Researcher: How does a small helical binder grip a surface that mixes greasy side chains with exposed backbone and acidic groups? The target is a PTS EIIA type-4 domain-containing protein from Eubacteriales.

Target sequence: MARQILIATHASMAAGIKDSLGILAGNTDNITVINCFTEVPNPKPVIEEFFNNLPEEDELIVMTDLMAGSVNQMFMNYVPQRKFHLITGTNLPMALQIALCFEEEVTVDYIMESIAMAKEEIKYVNAEMAKFEEPDSDDDLF

Starting binder, 64 residues: MTADERWRAILDEAKDVAAAGDLEGAERVLRELKRNIASSPHRDAQILMTRIFEPYVERRRRRQ

The predicted pose of the binder on its target:
């Protein structure tokens, strides 16, 4: 029984996420990537073969780029047929949460908590820095 | 060995103690992760990853 992670995106975003996970968190042997519409011009047969070769006992988490995108829709077709988790709108913090899940099982609760944390990492940094703006106390000294 | 490589080795140990169900080891490794966060461009990522391991240790502690 193994935890399989599949990252599928338009173009090589998936490969880029896996590369970043390798530098930050180490071993990525359980991570499969599909760089759709570039390296893999027709992803549908590749996805079908992946599911056909997936051991029944293995846990699968799929991460895609866009909810409304054609990549995600291909995996949505499998949701009623197979037991796996499908996550979209993936950023690097979300990918880290899934790749480093220390629990024996990736639960719905863990996924929902991970999504909440990943959303918090999307910030307008200028506004975050403005929260620490001090009054013009130096001007008051003169 | 760089400070980043040192921290990563501790993260690999976290994976090992979690797989073994070793709570005492997990508590020790959590302290080591916090202590060894590098002064490097990877610092904030190491903090974030430590925060992934910490709730796991907390949940395991409650089961005892």
């Amino acid at each position: 029984m193994a935890r399989q992670i599949l990252i599928a995106t338009h173009a090589s975003m998936a490969a880029g996420i896996k590369d970043s996970l390798g530098i930050l968190a180490g071993n990525t042997d359980n991570i499969t990537v599909i760089n759709c519409f570039t390296e893999v011009p027709n992803p549908k047969p590749v996805i079908e073969e992946f599911f056909n070769n997936l051991p029944e006992e293995d846990e699968l988490i799929v991460m895609t780029d866009l909810m409304a995108g054609s990549v995600n829709q291909m995996f949505m077709n499998y949701v009623p047929q197979r037991k796996f988790h499908l996550i979209t709108g993936t950023n690097l913090p979300m990918a880290l949460q899934i790749a480093l899940c220390f629990e024996e099982e990736v639960t719905v609760d863990y996924i929902m908590e991970s999504i909440a944390m990943a959303k918090e990492e999307i910030k307008y940094v200028n506004a975050e820095m403005a929260k620490f703006e001090e009054p013009d106390s130096d001007d008051d000294l003169f | 060995m760089t400070a980043d490589e040192r921290w990563r080795a501790i993260l690999d140990e976290a994976k090992d103690v979690a797989a073994a169900g070793d709570l005492e080891g997990a508590e020790r490794v959590l302290r080591e992760l916090k202590r060894n966060i590098a002064s490097s461009p990877h610092r904030d990522a190491q903090i974030l990853m430590t925060r992934i391991f910490e709730p796991y240790v907390e949940r395991r502690r409650r089961r005892q």

Modeller: The binder lays its first and third helices against the target's Leu24, Ala25, Leu96, Leu100 and Phe102, with Glu103 and Glu121 nearby. All structures and binding effects here are computed, not measured.

Researcher: Would phenylalanine in place of the binder's His42, a loop residue grazing target Ile23 and Leu24, bind better or worse?

Modeller: Worse, by prediction. No reliable pose emerges, so the cause is unclear.

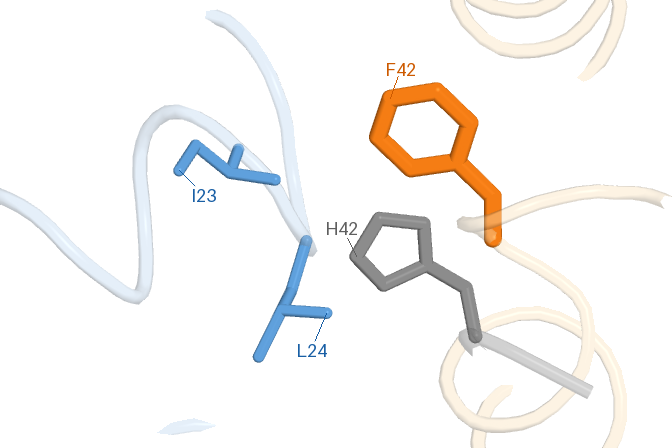
Phenylalanine in place of His42 near Ile23 and Leu24, with the old side chain gray, the new orange and target residues blue. Dashes in these pictures mark polar contacts in a single prediction; the description keeps to bonds found in a majority of the models.

Researcher: The binder's Arg59, in helix 3, forms a salt bridge with target Glu103. Is tryptophan there beneficial?

Modeller: No, it is predicted to be severely detrimental, with no dependable pose. A bulky neutral ring presumably cannot replace the charge pairing.

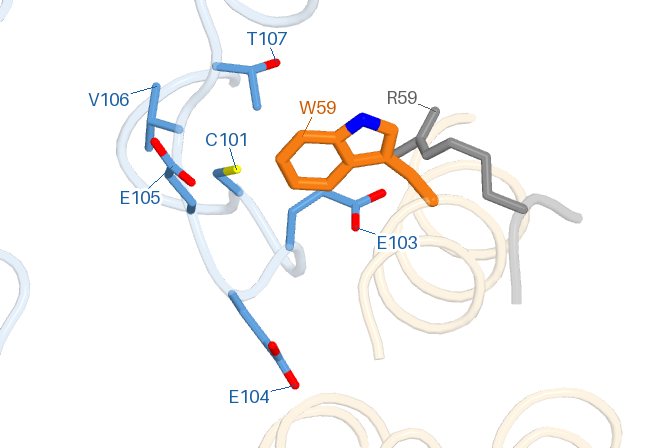
Tryptophan in place of Arg59, laid onto the earlier pose, near target Glu103, Glu104 and Glu105.

Researcher: Ala14, in helix 1, rests against target Phe102. Rank methionine there against the working design.

Modeller: The working design is expected to bind far more strongly. The mutant finds no convincing placement, perhaps because the longer side chain crowds Phe102.

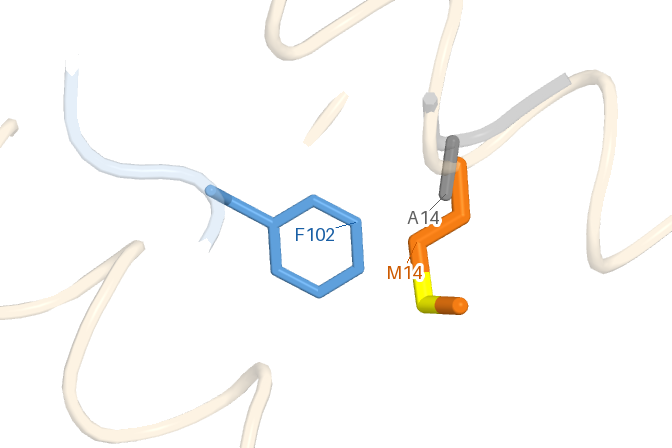
Methionine in place of Ala14, beside target Phe102.

Researcher: Take methionine in place of Lys15, histidine in place of Leu48 and threonine in place of Ile52. Lys15 hydrogen-bonds to the target's Ala25 backbone, Leu48 meets Leu96 and Glu121, and Ile52 meets Leu96, Gln97, Leu100 and Phe102. Is this mutant less effective?

Modeller: Yes, far less in the prediction, and its pose is uncertain. Losing hydrophobic packing could explain that, but no substitution can be singled out.

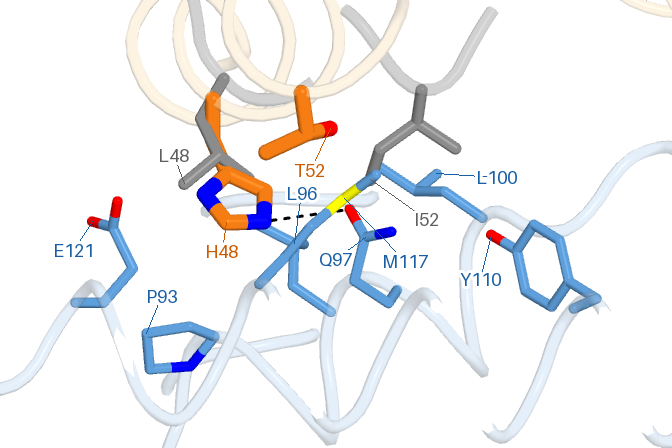
Histidine in place of Leu48 and threonine in place of Ile52, near target Leu96, Gln97 and Leu100.

Researcher: Leu11 touches target Ala25, while Asp12 has no steady partner. True or false: tryptophan in place of Leu11, tyrosine in place of Asp12 and phenylalanine in place of Leu48 strengthen binding.

Modeller: False; predicted binding gets much weaker, with no trustworthy pose. The added rings may overcrowd the interface, though their effects cannot be separated.

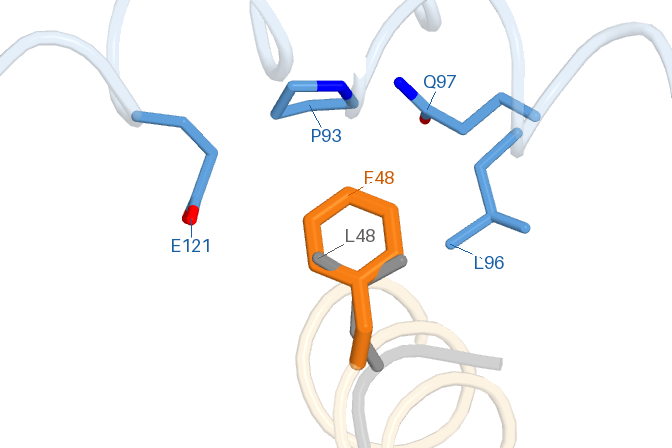
Phenylalanine in place of Leu48, near target Pro93, Leu96, Gln97 and Glu121.

Researcher: Would tyrosine alone in place of Leu48, against target Leu96 and Glu121, do better or worse?

Modeller: Better, as modelled, and it becomes the working design. Tyr48 keeps both contacts, rests on target Pro93, and hydrogen-bonds to that residue's backbone and to Gln97. A ring with a polar tip seems to suit this partly greasy, partly polar spot. Binder His42 also settles against Leu24.

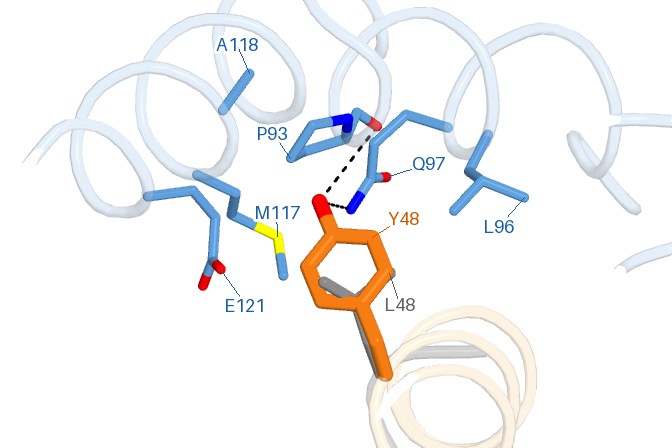
Tyrosine in place of Leu48, near target Pro93, Leu96, Gln97 and Glu121.

Researcher: Is it beneficial to combine phenylalanine in place of Trp7, phenylalanine in place of His42 and glutamine in place of Tyr48? Trp7 skims target Leu24, His42 lies against Ile23 and Leu24, and Tyr48 makes those hydrogen bonds.

Modeller: No, it is computed to be detrimental. Phe7 has no steady contact, while Phe42 keeps both neighbours. Gln48 retains Leu96 and the Pro93 bond but loses Gln97 and Glu121, which may contribute.

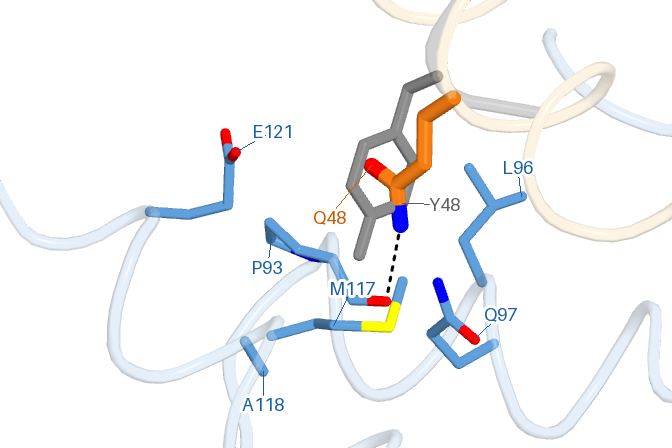
Glutamine in place of Tyr48, near target Pro93, Leu96, Gln97 and Glu121.

Researcher: Rank phenylalanine in place of His42 alone, against target Ile23 and Leu24, now that Tyr48 is present.

Modeller: The working design is predicted to bind far more strongly. Phe42 only brushes Ile23, binder Arg8 leaves Ala25 and Gly26, and Tyr48 loses its Pro93 bond. New contacts, binder Met49 with Phe102 and Arg51 with Glu121, apparently cannot compensate. Every mutant carrying Phe42 has fared worse, though the contacts don't fully explain why.

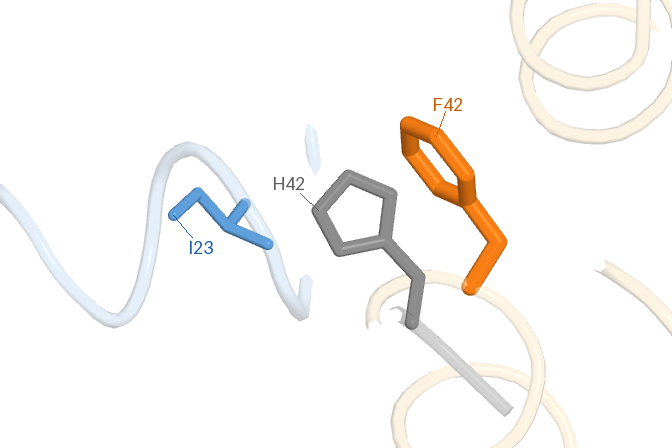
Phenylalanine in place of His42 near target Ile23, with the old binder laid onto the new pose.

Researcher: Pro55, in helix 3, has no steady target contact. Does asparagine there make the binder less effective?

Modeller: No, more effective by prediction, so Asn55 is kept. It only grazes target Glu113 and Met117, but binder Arg51 gains Met117 and a salt bridge to Glu121, and Tyr48 packs against Gln97. Proline disrupts helical hydrogen bonding, so removing it may let the helix seat better.

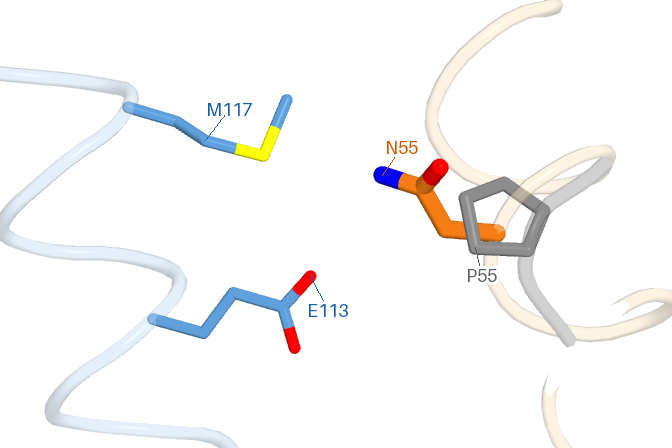
Asparagine in place of Pro55, near target Glu113 and Met117.

Researcher: Ala18, in helix 1, touches target Phe102. True or false: leucine there strengthens binding.

Modeller: False; modelled binding gets much weaker. Leu18 still meets Phe102, but the pose shifts. Binder Leu11 trades Ala25 for Phe102, and the bonds from Lys15 and Tyr48 to the target's backbone disappear. The extra bulk probably displaces the helix.

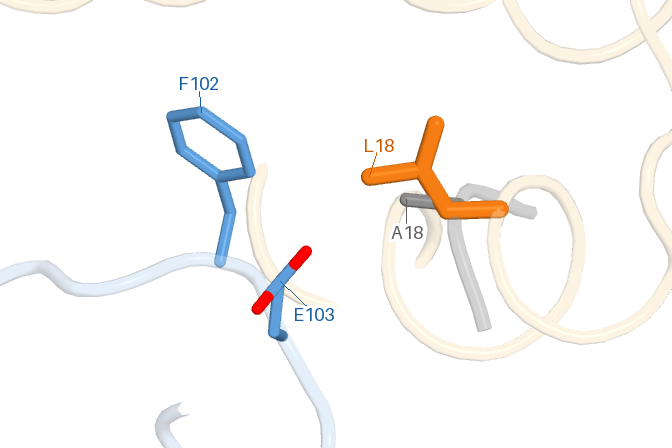
Leucine in place of Ala18 near target Phe102 and Glu103, with the old binder laid onto the new pose.

Researcher: Arg8, in helix 1, now leans on target Ala25. Would methionine there be better or worse?

Modeller: Neither; it is predicted to be about the same, so Arg8 stays. Met8 lightly touches the target from Gly22 to Gly26, suggesting that the charge matters little.

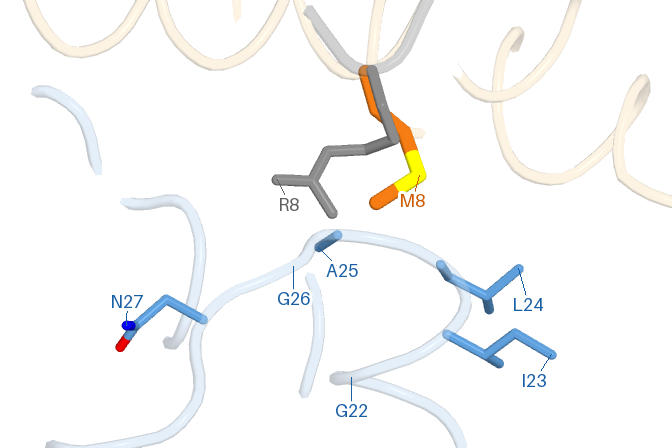
Methionine in place of Arg8, along target Gly22 to Asn27.

Researcher: What about isoleucine in place of Arg8, with glycine in place of both Ser40 and Asp44, which lack steady target contacts? Is that beneficial?

Modeller: Yes, in the prediction, and all three are carried forward. Ile8 skims the target from Ile23 to Gly26, and neither glycine gains a partner. Binder Lys15 swaps its Ala25 bond for packing against Phe102. The contacts don't reveal which substitution helps.

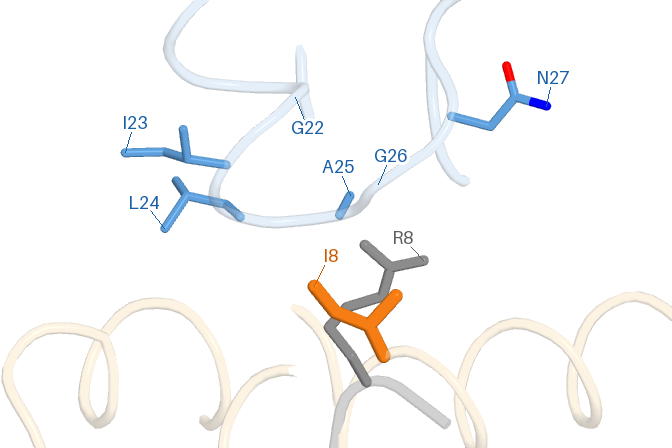
Isoleucine in place of Arg8, along target Gly22 to Asn27.

Researcher: Met49, in helix 3, nestles among target Leu24, Ala25, Leu96 and Leu100. Rank phenylalanine there against the working design.

Modeller: The working design is expected to bind far more strongly. Phe49 keeps those neighbours, but binder Lys15 loses Phe102 and Ile52 loses Leu96. The rigid ring may wedge the surfaces apart.

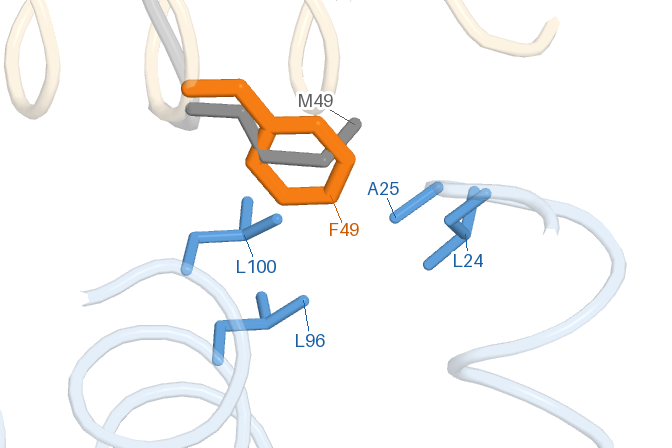
Phenylalanine in place of Met49, among target Leu24, Ala25, Leu96 and Leu100.

Researcher: Does leucine in place of Met49, in that same pocket, make the binder less effective?

Modeller: Yes, less effective as computed. Leu49 no longer reaches target Leu24. Methionine's long, flexible chain seems to fit better than either a branch or a ring.

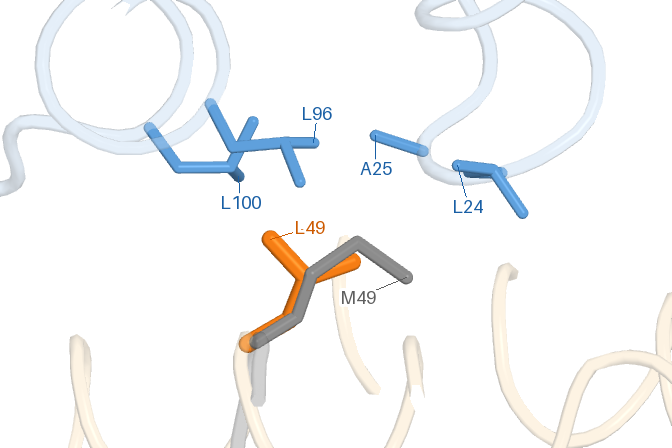
Leucine in place of Met49, among target Leu24, Ala25, Leu96 and Leu100.

Researcher: Ala45, in helix 3, sits against target Leu24. True or false: threonine there strengthens binding.

Modeller: False; predicted binding gets weaker. Thr45 still touches Leu24, so the contacts offer no explanation. Threonine's poorer fit to helices, or its hydroxyl beside a greasy partner, might be responsible.

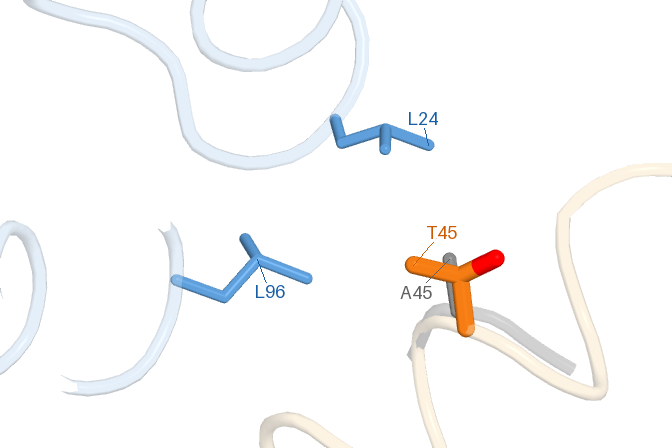
Threonine in place of Ala45, near target Leu24 and Leu96.

Researcher: Arg63, near the binder's end, forms a salt bridge with target Glu103. Would lysine be better or worse?

Modeller: Neither, by prediction, and Arg63 stays. Lys63 makes no steady contact, while binder Ile8 gains Ala25. This bridge looks dispensable, perhaps because Arg59 already pairs with Glu103.

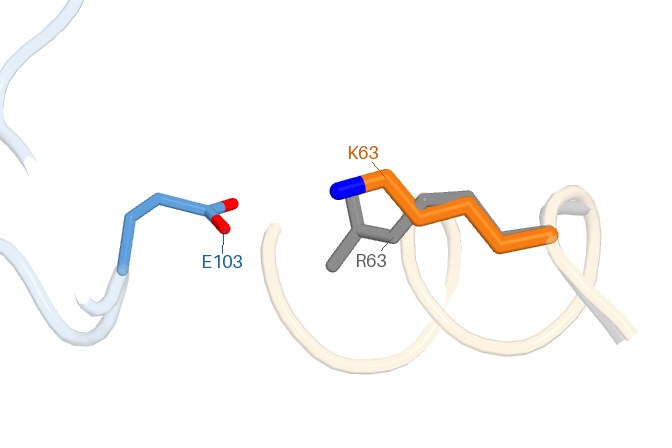
Lysine in place of Arg63, near target Glu103.

Researcher: Are leucine in place of Ala14, arginine in place of Tyr48 and lysine in place of Arg59 beneficial together? Ala14 meets target Phe102, Tyr48 bonds to Pro93 and Gln97, and Arg59 now pairs with Glu103 and Glu113 and touches Tyr110.

Modeller: No, they are predicted to be severely detrimental, leaving no credible pose. Crowding at position 14 would echo the methionine mutant, but any of the three could be responsible.

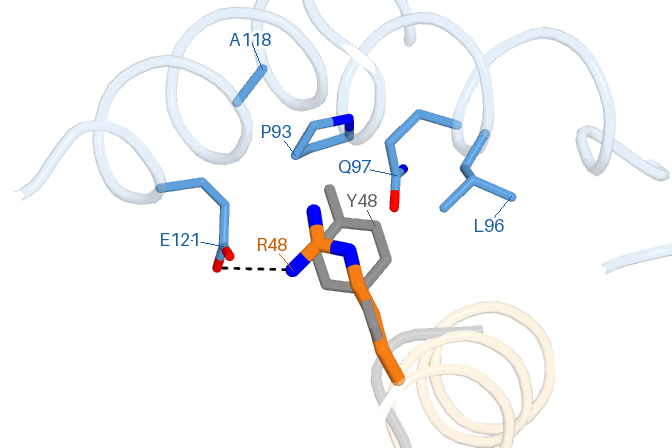
Arginine in place of Tyr48, near target Pro93, Leu96, Gln97 and Glu121.

Researcher: Which design comes out best?

Modeller: The one carrying Ile8, Gly40, Gly44, Tyr48 and Asn55. It is predicted to bind far better than the start, with a confidently modelled interface.

Final sequence: MTADERWIAILDEAKDVAAAGDLEGAERVLRELKRNIASGPHRGAQIYMTRIFENYVERRRRRQ

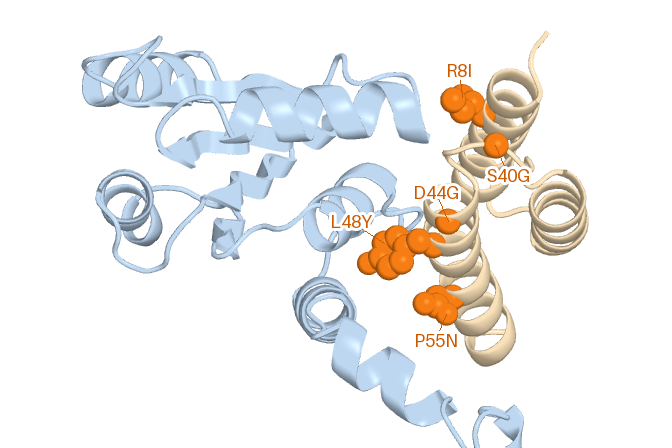
The final complex, with the target pale blue, the binder pale orange and side chains that differ from the start as orange spheres.

Researcher: What does this target want from a binder?

Modeller: The predictions favor closely fitted hydrophobic packing, with flexible Met49 among the target's Leu24, Ala25, Leu96 and Leu100. Binder Leu11, Ile52, Phe53 and Tyr56 extend that packing, though none is varied alone. Small alanines suit binder positions 14 and 18, facing Phe102, and 45, facing Leu24.

Around that core, they favor Tyr48 for packing and hydrogen bonding at target Pro93 and Gln97, Arg59 facing Glu103 and Glu113, and asparagine over proline at 55. Positions 8 and 63 look more tolerant. They disfavor extra bulk at 14 and 18, threonine at 45, phenylalanine at 42, phenylalanine or leucine at 49, and tryptophan at 59.